Changing a nanobody against a nucleotidyltransferase domain

The target, a polymerase beta nucleotidyltransferase domain-containing protein from Desulfurobacteriaceae: MPLDLSIDREKEERFLEELRRIVLDLLNGKDCKVFLFGSRARGDYRRSSDADIAVEGLSEEEFKRFKRSLDELVEESFIPFTVDVVDLSRASDSLKEVVLKEGIEWK

The starting nanobody: QVQLVESGGGLVQPGGRLRLSCAASGFTLIIIIMQWYRQSPGTERELVAAIALSGDLTDYGDSVKGRFTISRDNAKTTVYLEMNSLKPEDTATYYCSAKVIRTEYWGRGTQVTVSS

Here is the predicted structure of the unmutated complex.
């Protein structure tokens, strides 16, 4: 008899909303765009899946500061999964295409 | 200058209720977790409740679940603790704390006494 492994989707959505609020607070007042992409945007994630965030419109220095601050805040937060952040302004064409296809704008 | 100021403590009868408030000021970094702790003489400080930035993620000590409710108002940078069905065992100094990057700040505490 197979094990019925399930993810608590409501709780996972609450963690993702917490991440969204941290990201938007860090980028408050910046003229940029933010997207969730990857498995959590598609809805086919596992409990261990990263949350994939893309940011467009920051300078390289602004992005580095944002990434550093986000990493520290996530470490101290209730968020139980790893967060991966990419600089969309400097990303490959293939990654830009993925974000365009499946990204959810958080702005 | 960073400050956490608790208020709302006092003397109350068993079965009564109180609402604690903790106003935060002077923080330049976001406060990702706000918490209430309590301590009775001769005991270690224990977690009462914690609340995340969104307000949707909370945690409670086992002894207060179902009786206490934590909430926060980010516009006022204030956290609240609604305490219902108070028991003599809830008598303690209640401390507010705010967690930022690498640092946890504490208020001076407010006394709650549950006695007839």
């Amino acid at each position: 008899m197979p094990l019925d492994l399930s993810i608590d989707r409501e709780k996972e959505e609450r963690f993702l909303e917490e991440l969204r609020r941290i990201v938007l607070d860090l980028l408050n007042g910046k003229d940029c765009k933010v997207f969730l992409f990857g498995s959590r945007a598609r809805g086919d994630y596992r409990r261990s899946s990263d949350a994939d965030i893309a940011v467009e419109g920051l300078s390289e220095e602004e992005f580095k500061r944002f990434k550093r601050s986000l990493d520290e805040l996530v470490e101290e937060s209730f968020i139980p999964f790893t967060v991966d952040v990419v600089d969309l302004s400097r990303a490959s064409d293939s990654l830009k295409e993925v974000v365009l296809k499946e990204g959810i704008e958080w702005k | 200058q960073v400050q956490l100021v608790e208020s709302g403590g006092g003397l109350v009868q068993p079965g009564g209720r109180l609402r604690l408030s903790c106003a935060a000021s002077g923080f330049t970094l976001i406060i990702i977790i706000m918490q209430w702790y309590r301590q009775s003489p001769g005991t270690e400080r224990e977690l009462v409740a914690a609340i995340a930035l969104s307000g949707d993620l909370t945690d409670y000590g086992d002894s207060v679940k179902g009786r206490f409710t934590i909430s926060r108002d980010n516009a006022k940078t204030t956290v609240y603790l609604e305490m219902n069905s108070l028991k003599p065992e809830d008598t303690a100094t209640y401390y507010c704390s705010a967690k930022v990057i690498r640092t946890e700040y504490w208020g001076r505490g407010t006394q709650v006494t549950v006695s007839s």

The site is mostly helical. Target residues from R14 to L26 form one side, S69 to E76 form the other, and S77 and F78 follow in a loop. It mixes charged side chains with nonpolar ones such as F15, I22, L73 and F78, and the nanobody meets it with its three binding loops, CDR1, CDR2 and CDR3.

All structures and binding effects here come from computation, and none from measurement. Numbering runs sequentially along each chain, without an antibody scheme. Every change is in the nanobody, and each mutant is made from the running best and compared with it.

What happens with S to Q at position 54, L to R at 57 and I to V at 101?

Prediction: The mutant ranks far worse. In CDR2, S54 hydrogen-bonds to target E18 and L57 lies against target R14, F15, E18 and F78, while I101 in CDR3 meets target E72 and L73. Putting a positive charge near R14 may be costly, but the mutant cannot be placed reliably, and no single change can be blamed.

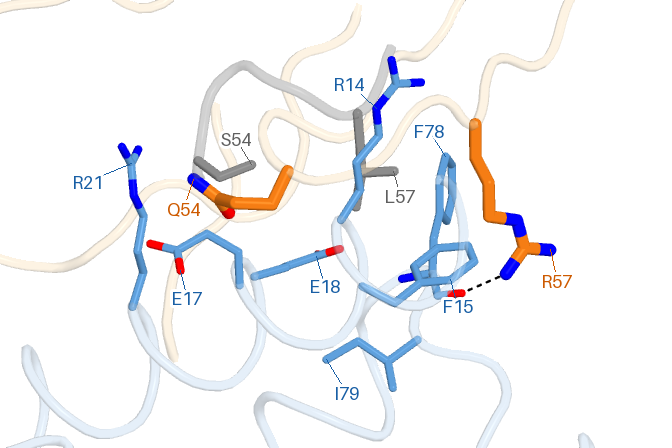
S to Q at 54 and L to R at 57 near target R14, E18 and F78, with old side chains gray, new ones orange and target residues blue. Here and below, any dashes link polar atoms that lie close in one sampled model; the discussion ignores those that don't recur across predictions.

How does the nanobody fare with I to L at position 30, I to F at 32 and I to F at 101?

Prediction: It underperforms in silico by a wide margin. All three isoleucines touch target L73, with CDR1's I30 also reaching D25 and I32 reaching E76. The mutant's position is uncertain. Aromatic rings keep the nonpolar character but may crowd this shared patch.

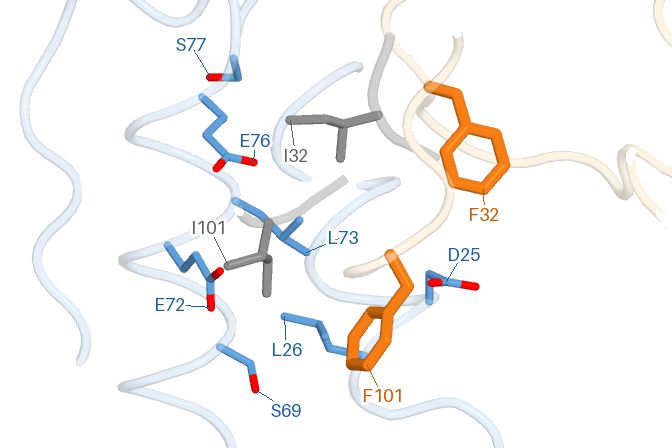
I to F at 32 and 101 near target E72, L73 and E76.

What about L to V at position 57 alone?

Prediction: This ranks worse, and no dependable arrangement of the complex emerges. Valine is a carbon shorter than leucine, so it may fall short of the surface formed by target R14, F15, E18 and F78.

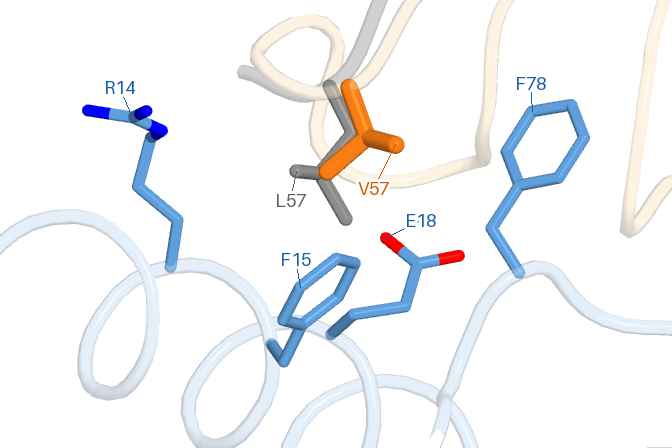
L to V at 57 beside target R14, F15, E18 and F78.

Suppose I to V at position 32, L to V at 57 and R to G at 102 come together. What follows?

Prediction: The ranking falls a long way, and the binding geometry is unresolved. The changes shorten the side chains facing target L73 and F78 and remove the CDR3 arginine that forms a salt bridge with target E72. V57 is unfavorable alone, but the shares of the other two are unknown.

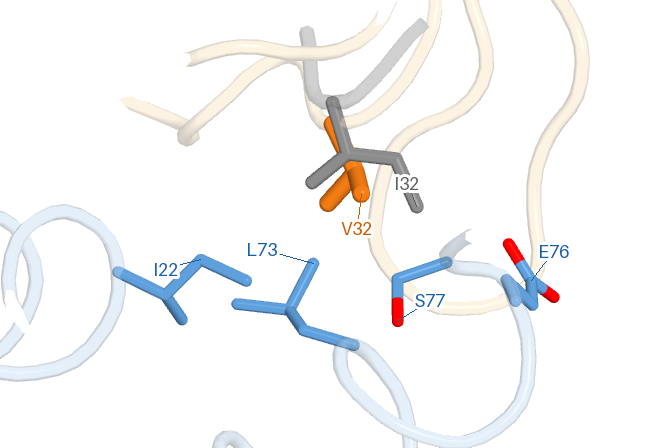
I to V at 32 near target I22, L73, E76 and S77.

Does I to V at position 30 make a difference?

Prediction: The mutant ranks about the same. V30 stays against target D25 but no longer reaches L73, which suggests that this particular contact contributes little. The starting design remains the running best.

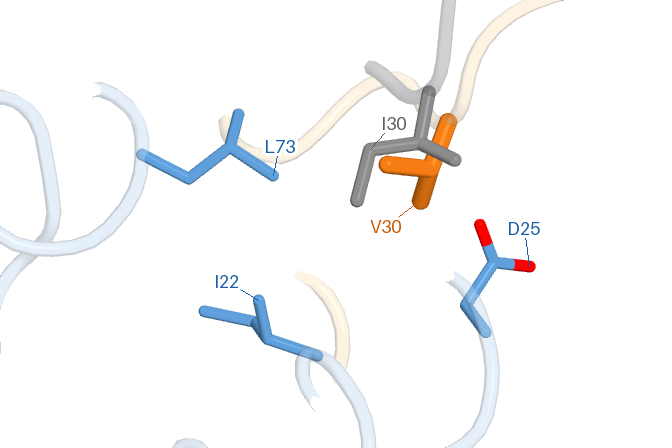
I to V at 30 near target I22, D25 and L73.

What is the effect of R to T at position 102?

Prediction: It underperforms in silico. Threonine cannot make arginine's salt bridge to target E72, and it also brings a branch close to the CDR3 backbone. With no trustworthy model of the complex, it is unclear which difference matters.

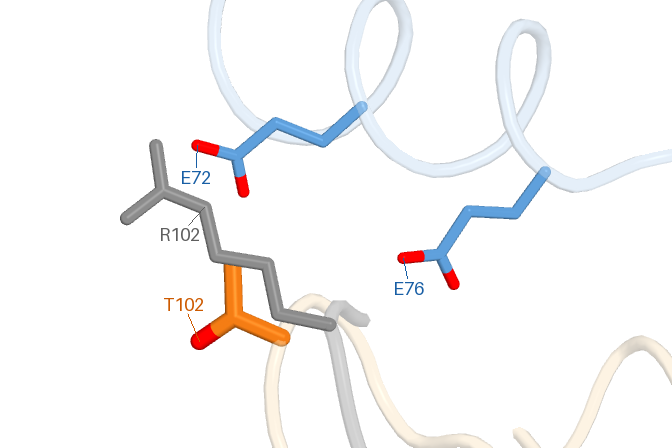
R to T at 102 near target E72 and E76.

How does L to I at position 57 compare?

Prediction: The two designs are roughly level, and L57 stays. Isoleucine keeps the contacts with target R14, F15, E18 and F78. It is branched like valine but as large as leucine, so size seems to matter more here than where the branch falls.

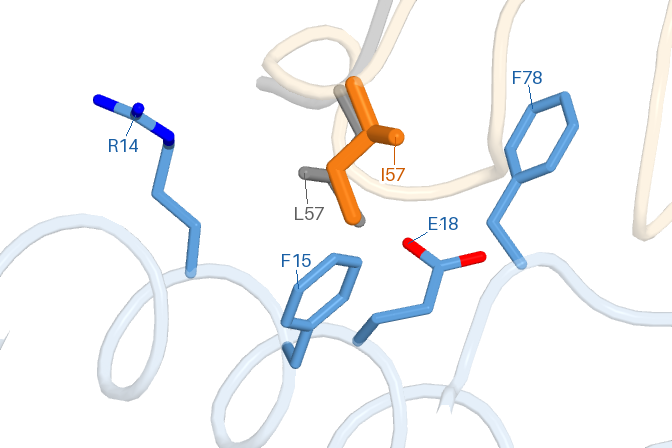
L to I at 57 beside target R14, F15, E18 and F78.

What comes of I to V at position 33, L to F at 53 and S to Y at 54?

Prediction: This combination ranks far worse. I33 in CDR1 touches target F78, while L53 in CDR2 rests against target R21 and I22 and joins S54 in hydrogen bonding to E18. Neighboring rings might push this loop away from the helix, though the mutant's placement is too uncertain to show it.

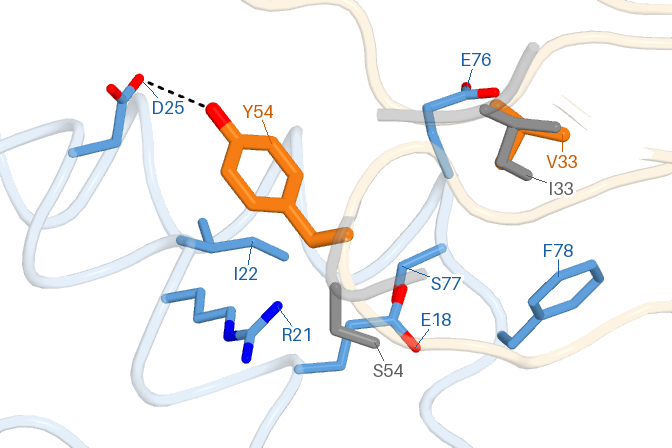
S to Y at 54 and I to V at 33 near target E18, R21, I22 and F78.

And K to Y at position 99?

Prediction: The mutant heavily underperforms in silico and has no well-defined position on the target. K99 in CDR3 lies against target E76 and forms a salt bridge with it. Tyrosine replaces a flexible, charged chain with a rigid, neutral ring, and either the lost charge or the bulk could be responsible.

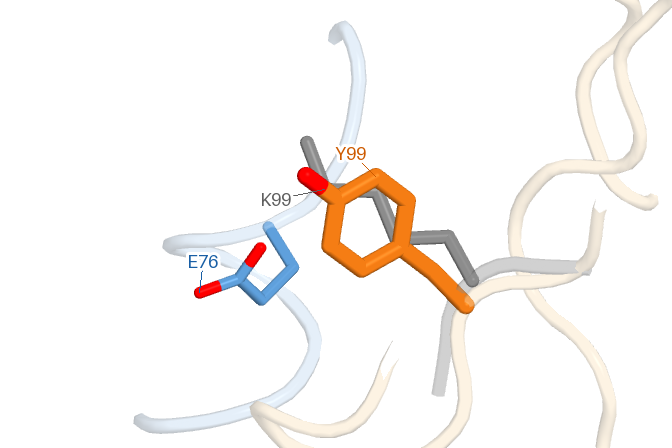
K to Y at 99 beside target E76.

What does I to L at position 32 do?

Prediction: It ranks better and becomes the running best. L32 keeps isoleucine's contacts with target L73 and E76 and adds I22 and S77. Nearby, binder I30 shifts from target L73 to L26, and R102 gains a backbone hydrogen bond to target E76. Leucine branches farther from the backbone, which may help it span the nonpolar surface between the two sides of the site.

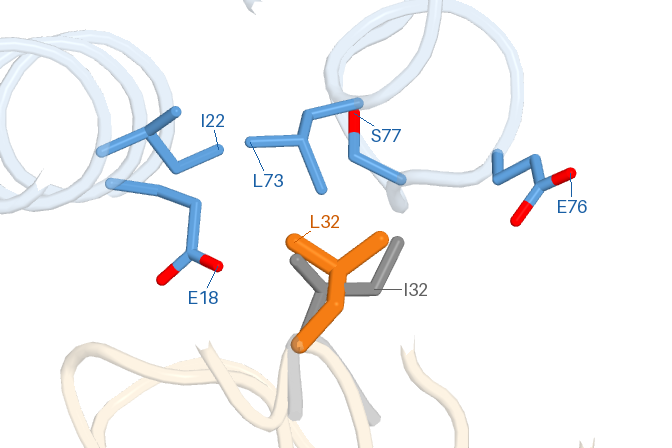
I to L at 32 among target I22, L73, E76 and S77.

With L32 in place, what follows from A to G at position 52?

Prediction: The ranking is essentially unchanged, so A52 stays. This CDR2 alanine rests against target F78, whereas glycine only grazes F78 and E18. Binder S54 picks up a contact with target E17. The methyl group appears dispensable.

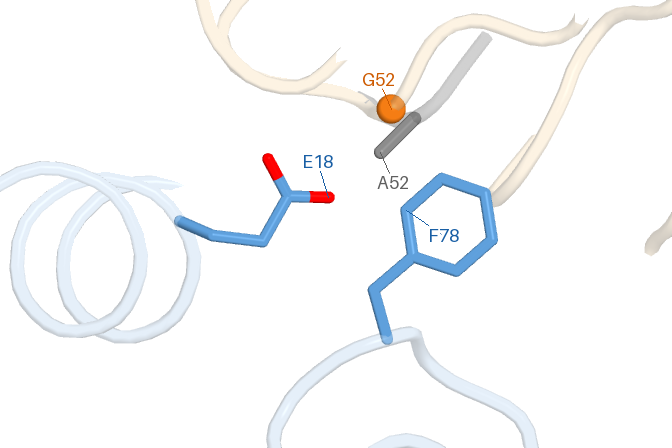
A to G at 52 near target E18 and F78.

How do L to K at position 32, S to T at 54 and I to V at 101 work together?

Prediction: They rank far worse, with no reliable docking. Lysine brings a charge to where L32 meets target I22 and L73, threonine adds a methyl beside target E18, and valine offers less surface to E72 and L73. Burying that charge is a plausible cost, but it is not tested separately.

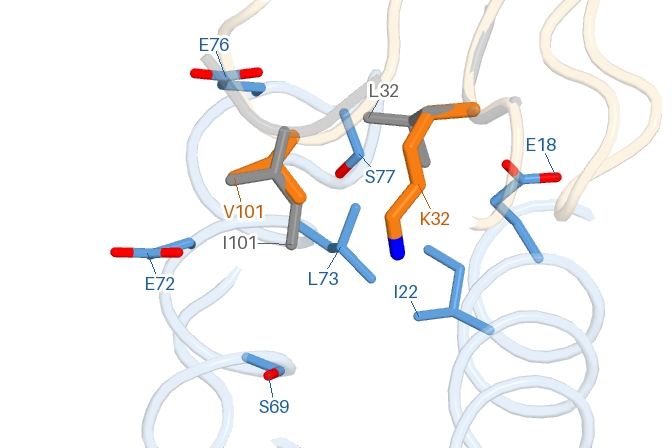
L to K at 32 and I to V at 101, laid onto the earlier design's pose near target I22, E72, L73 and E76.

What happens with D to E at position 56?

Prediction: The mutant outperforms the running best in silico and takes its place. Both acids at this CDR2 position lie against target R14, and binder S54 now touches target E17. The longer chain may sit better along the arginine. The contacts explain little, though, since the same E17 contact brings no gain in the G52 mutant.

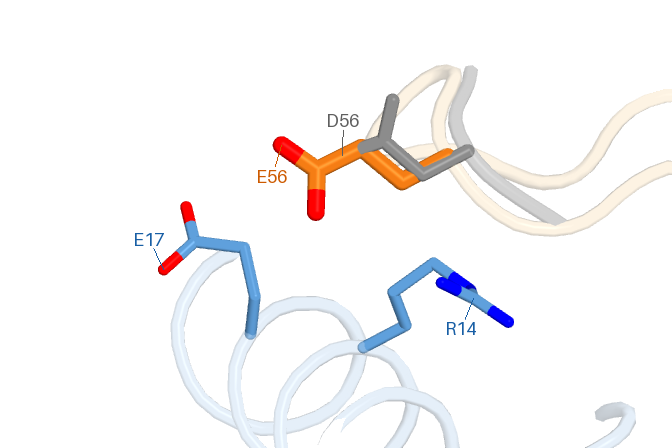
D to E at 56 near target R14 and E17.

Now that the design carries E56, what about L to I at position 32?

Prediction: Going back ranks worse, so L32 is kept. Isoleucine holds on to target L73 and E76 but loses I22 and S77. This mirrors the earlier swap and supports the idea that reaching across the site is useful.

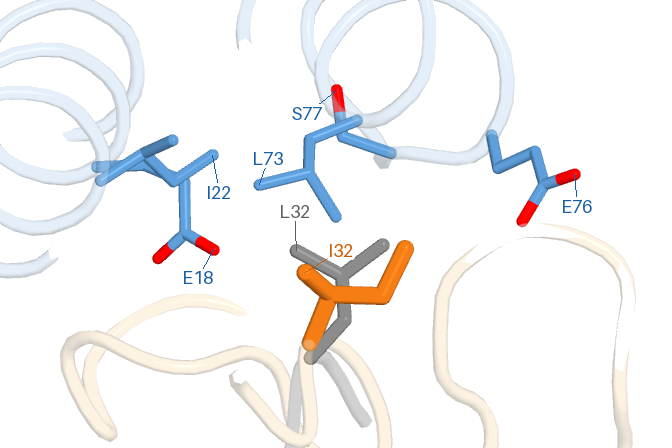
L to I at 32 among target I22, L73, E76 and S77.

How does S to W at position 54 turn out?

Prediction: It ranks far worse, and the complex can no longer be modelled with confidence. S54 sits close to target E17 and E18, hydrogen bonding to E18 through both backbone and side chain. Tryptophan lacks the hydroxyl and is probably too large. The mutants with Q, Y or T here also fare badly, although they carry other changes.

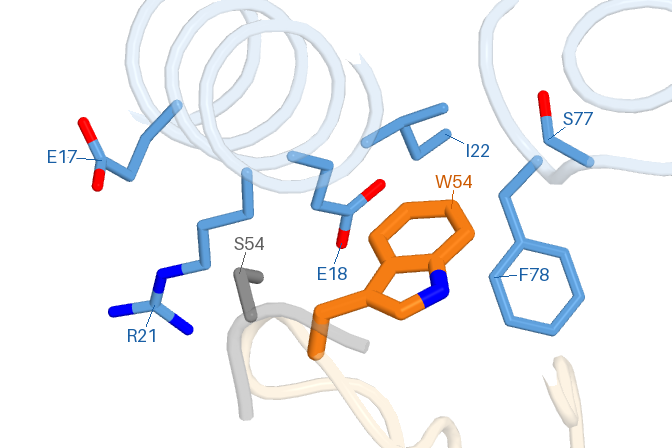
S to W at 54 near target E17, E18 and R21.

What results from L to T at position 32, A to S at 52 and L to I at 57?

Prediction: The mutant falls far behind in silico. T32 keeps target I22 and L73 but loses E76 and S77. S52 keeps F78 and adds a hydrogen bond to E18, and I57 retains leucine's contacts. Elsewhere, binder I30 gains target L73, I33 gains S77 and S54 loses E17. Since I57 alone is neutral earlier, suspicion falls on the polar replacements at 32 and 52, and the added hydrogen bond is not enough to compensate.

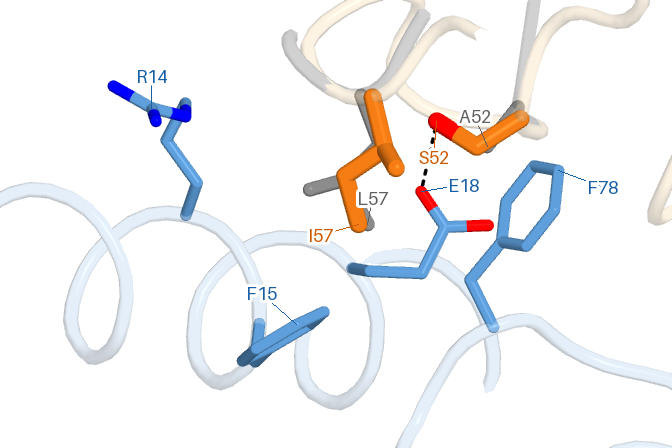
L to I at 57 and A to S at 52 near target R14, F15, E18 and F78.

What does R to G at position 102 do by itself?

Prediction: It ranks about the same, and R102 stays. Glycine gives up the salt bridge to target E72 but keeps the backbone hydrogen bond to E76. The salt bridge thus looks dispensable in this design. Threonine's earlier cost may reflect its shape or the different design it was made in.

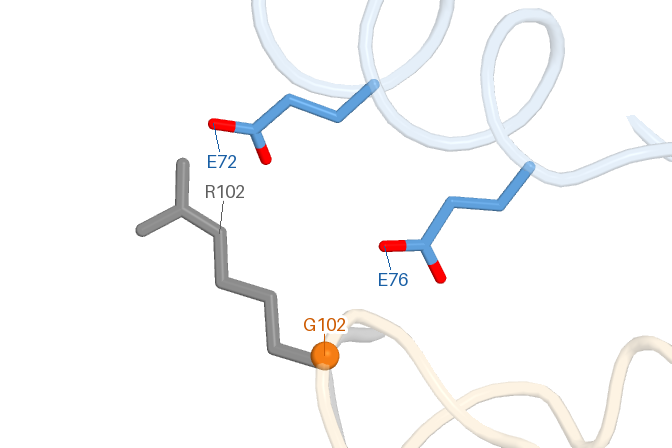
R to G at 102 near target E72 and E76.

How does the design respond to L to I at position 32, E to L at 56 and R to G at 102?

Prediction: It outperforms the running best in silico, and all three changes are carried forward. I32 now reaches target I22, L73 and S77, though not E76, and binder I30 regains L73. L56 lies against both R14 and E17, while G102 loses arginine's bonds and only brushes E76.

Taken singly, I32 ranks worse and G102 makes no difference, which points toward L56. Leucine could cover the carbon portions of R14 and E17 without placing an acid beside E17. It is never tested alone, however, so the gain belongs to the combination.

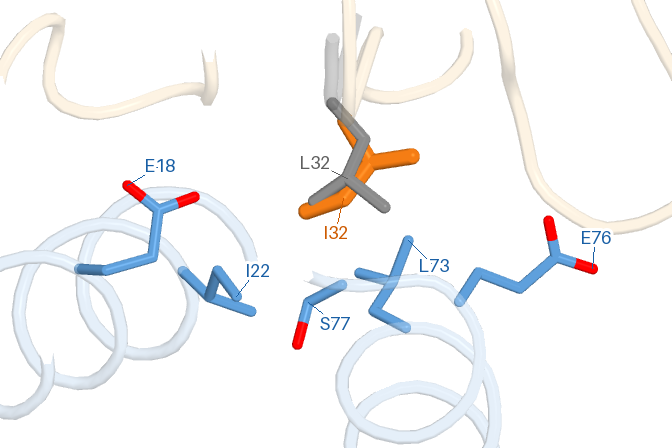
L to I at 32 among target I22, L73, E76 and S77, in the mutant with all three changes.

What about L to Y at position 57?

Prediction: Tyrosine ranks worse, and L57 is retained. The ring still meets target F15 and F78 but loses R14 and E18. As with valine, a side chain of a different size seems to suit this spot less well than leucine or isoleucine.

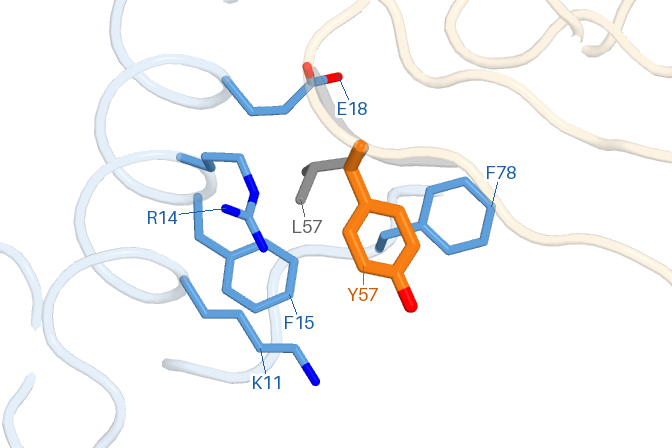
L to Y at 57 near target R14, F15, E18 and F78.

The overall best is the mutant with I32, L56 and G102: QVQLVESGGGLVQPGGRLRLSCAASGFTLIIIIMQWYRQSPGTERELVAAIALSGLLTDYGDSVKGRFTISRDNAKTTVYLEMNSLKPEDTATYYCSAKVIGTEYWGRGTQVTVSS

It ranks far better than the start, and its predicted interface is confident. Because position 32 returns to isoleucine, the net changes are just D to L at position 56 and R to G at 102.

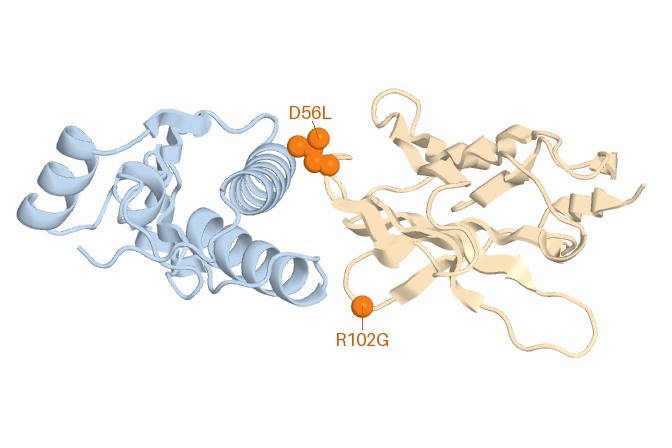
The whole final complex, with the target pale blue, the nanobody pale orange and the side chains that differ from the start as orange spheres.

Against this target, the predictions favor medium-sized nonpolar side chains around a compact hydrogen-bonding center. That center is binder L53 and S54 holding target E18, with serine the preferred residue at 54. Position 57 wants leucine or isoleucine against target F15 and F78, with I33 and a small residue at 52 nearby. At 56, glutamate ranks above aspartate, and the best design lays leucine along target R14 and E17.

On the other side, the predictions favor an aliphatic residue at 32 that reaches target I22, L73 and S77, whether leucine or, in the final combination, isoleucine. Binder I30 and I101 flank it at target L73, and valine is tolerated at 30. The salt bridge from 102 to target E72 appears optional. Avoid tryptophan at 54, valine or tyrosine at 57, threonine at 102 and tyrosine at 99, even though K99 is not among the final contacts. Polar residues at 32 and clusters of aromatic rings also look unfavorable, although that evidence comes only from combined changes.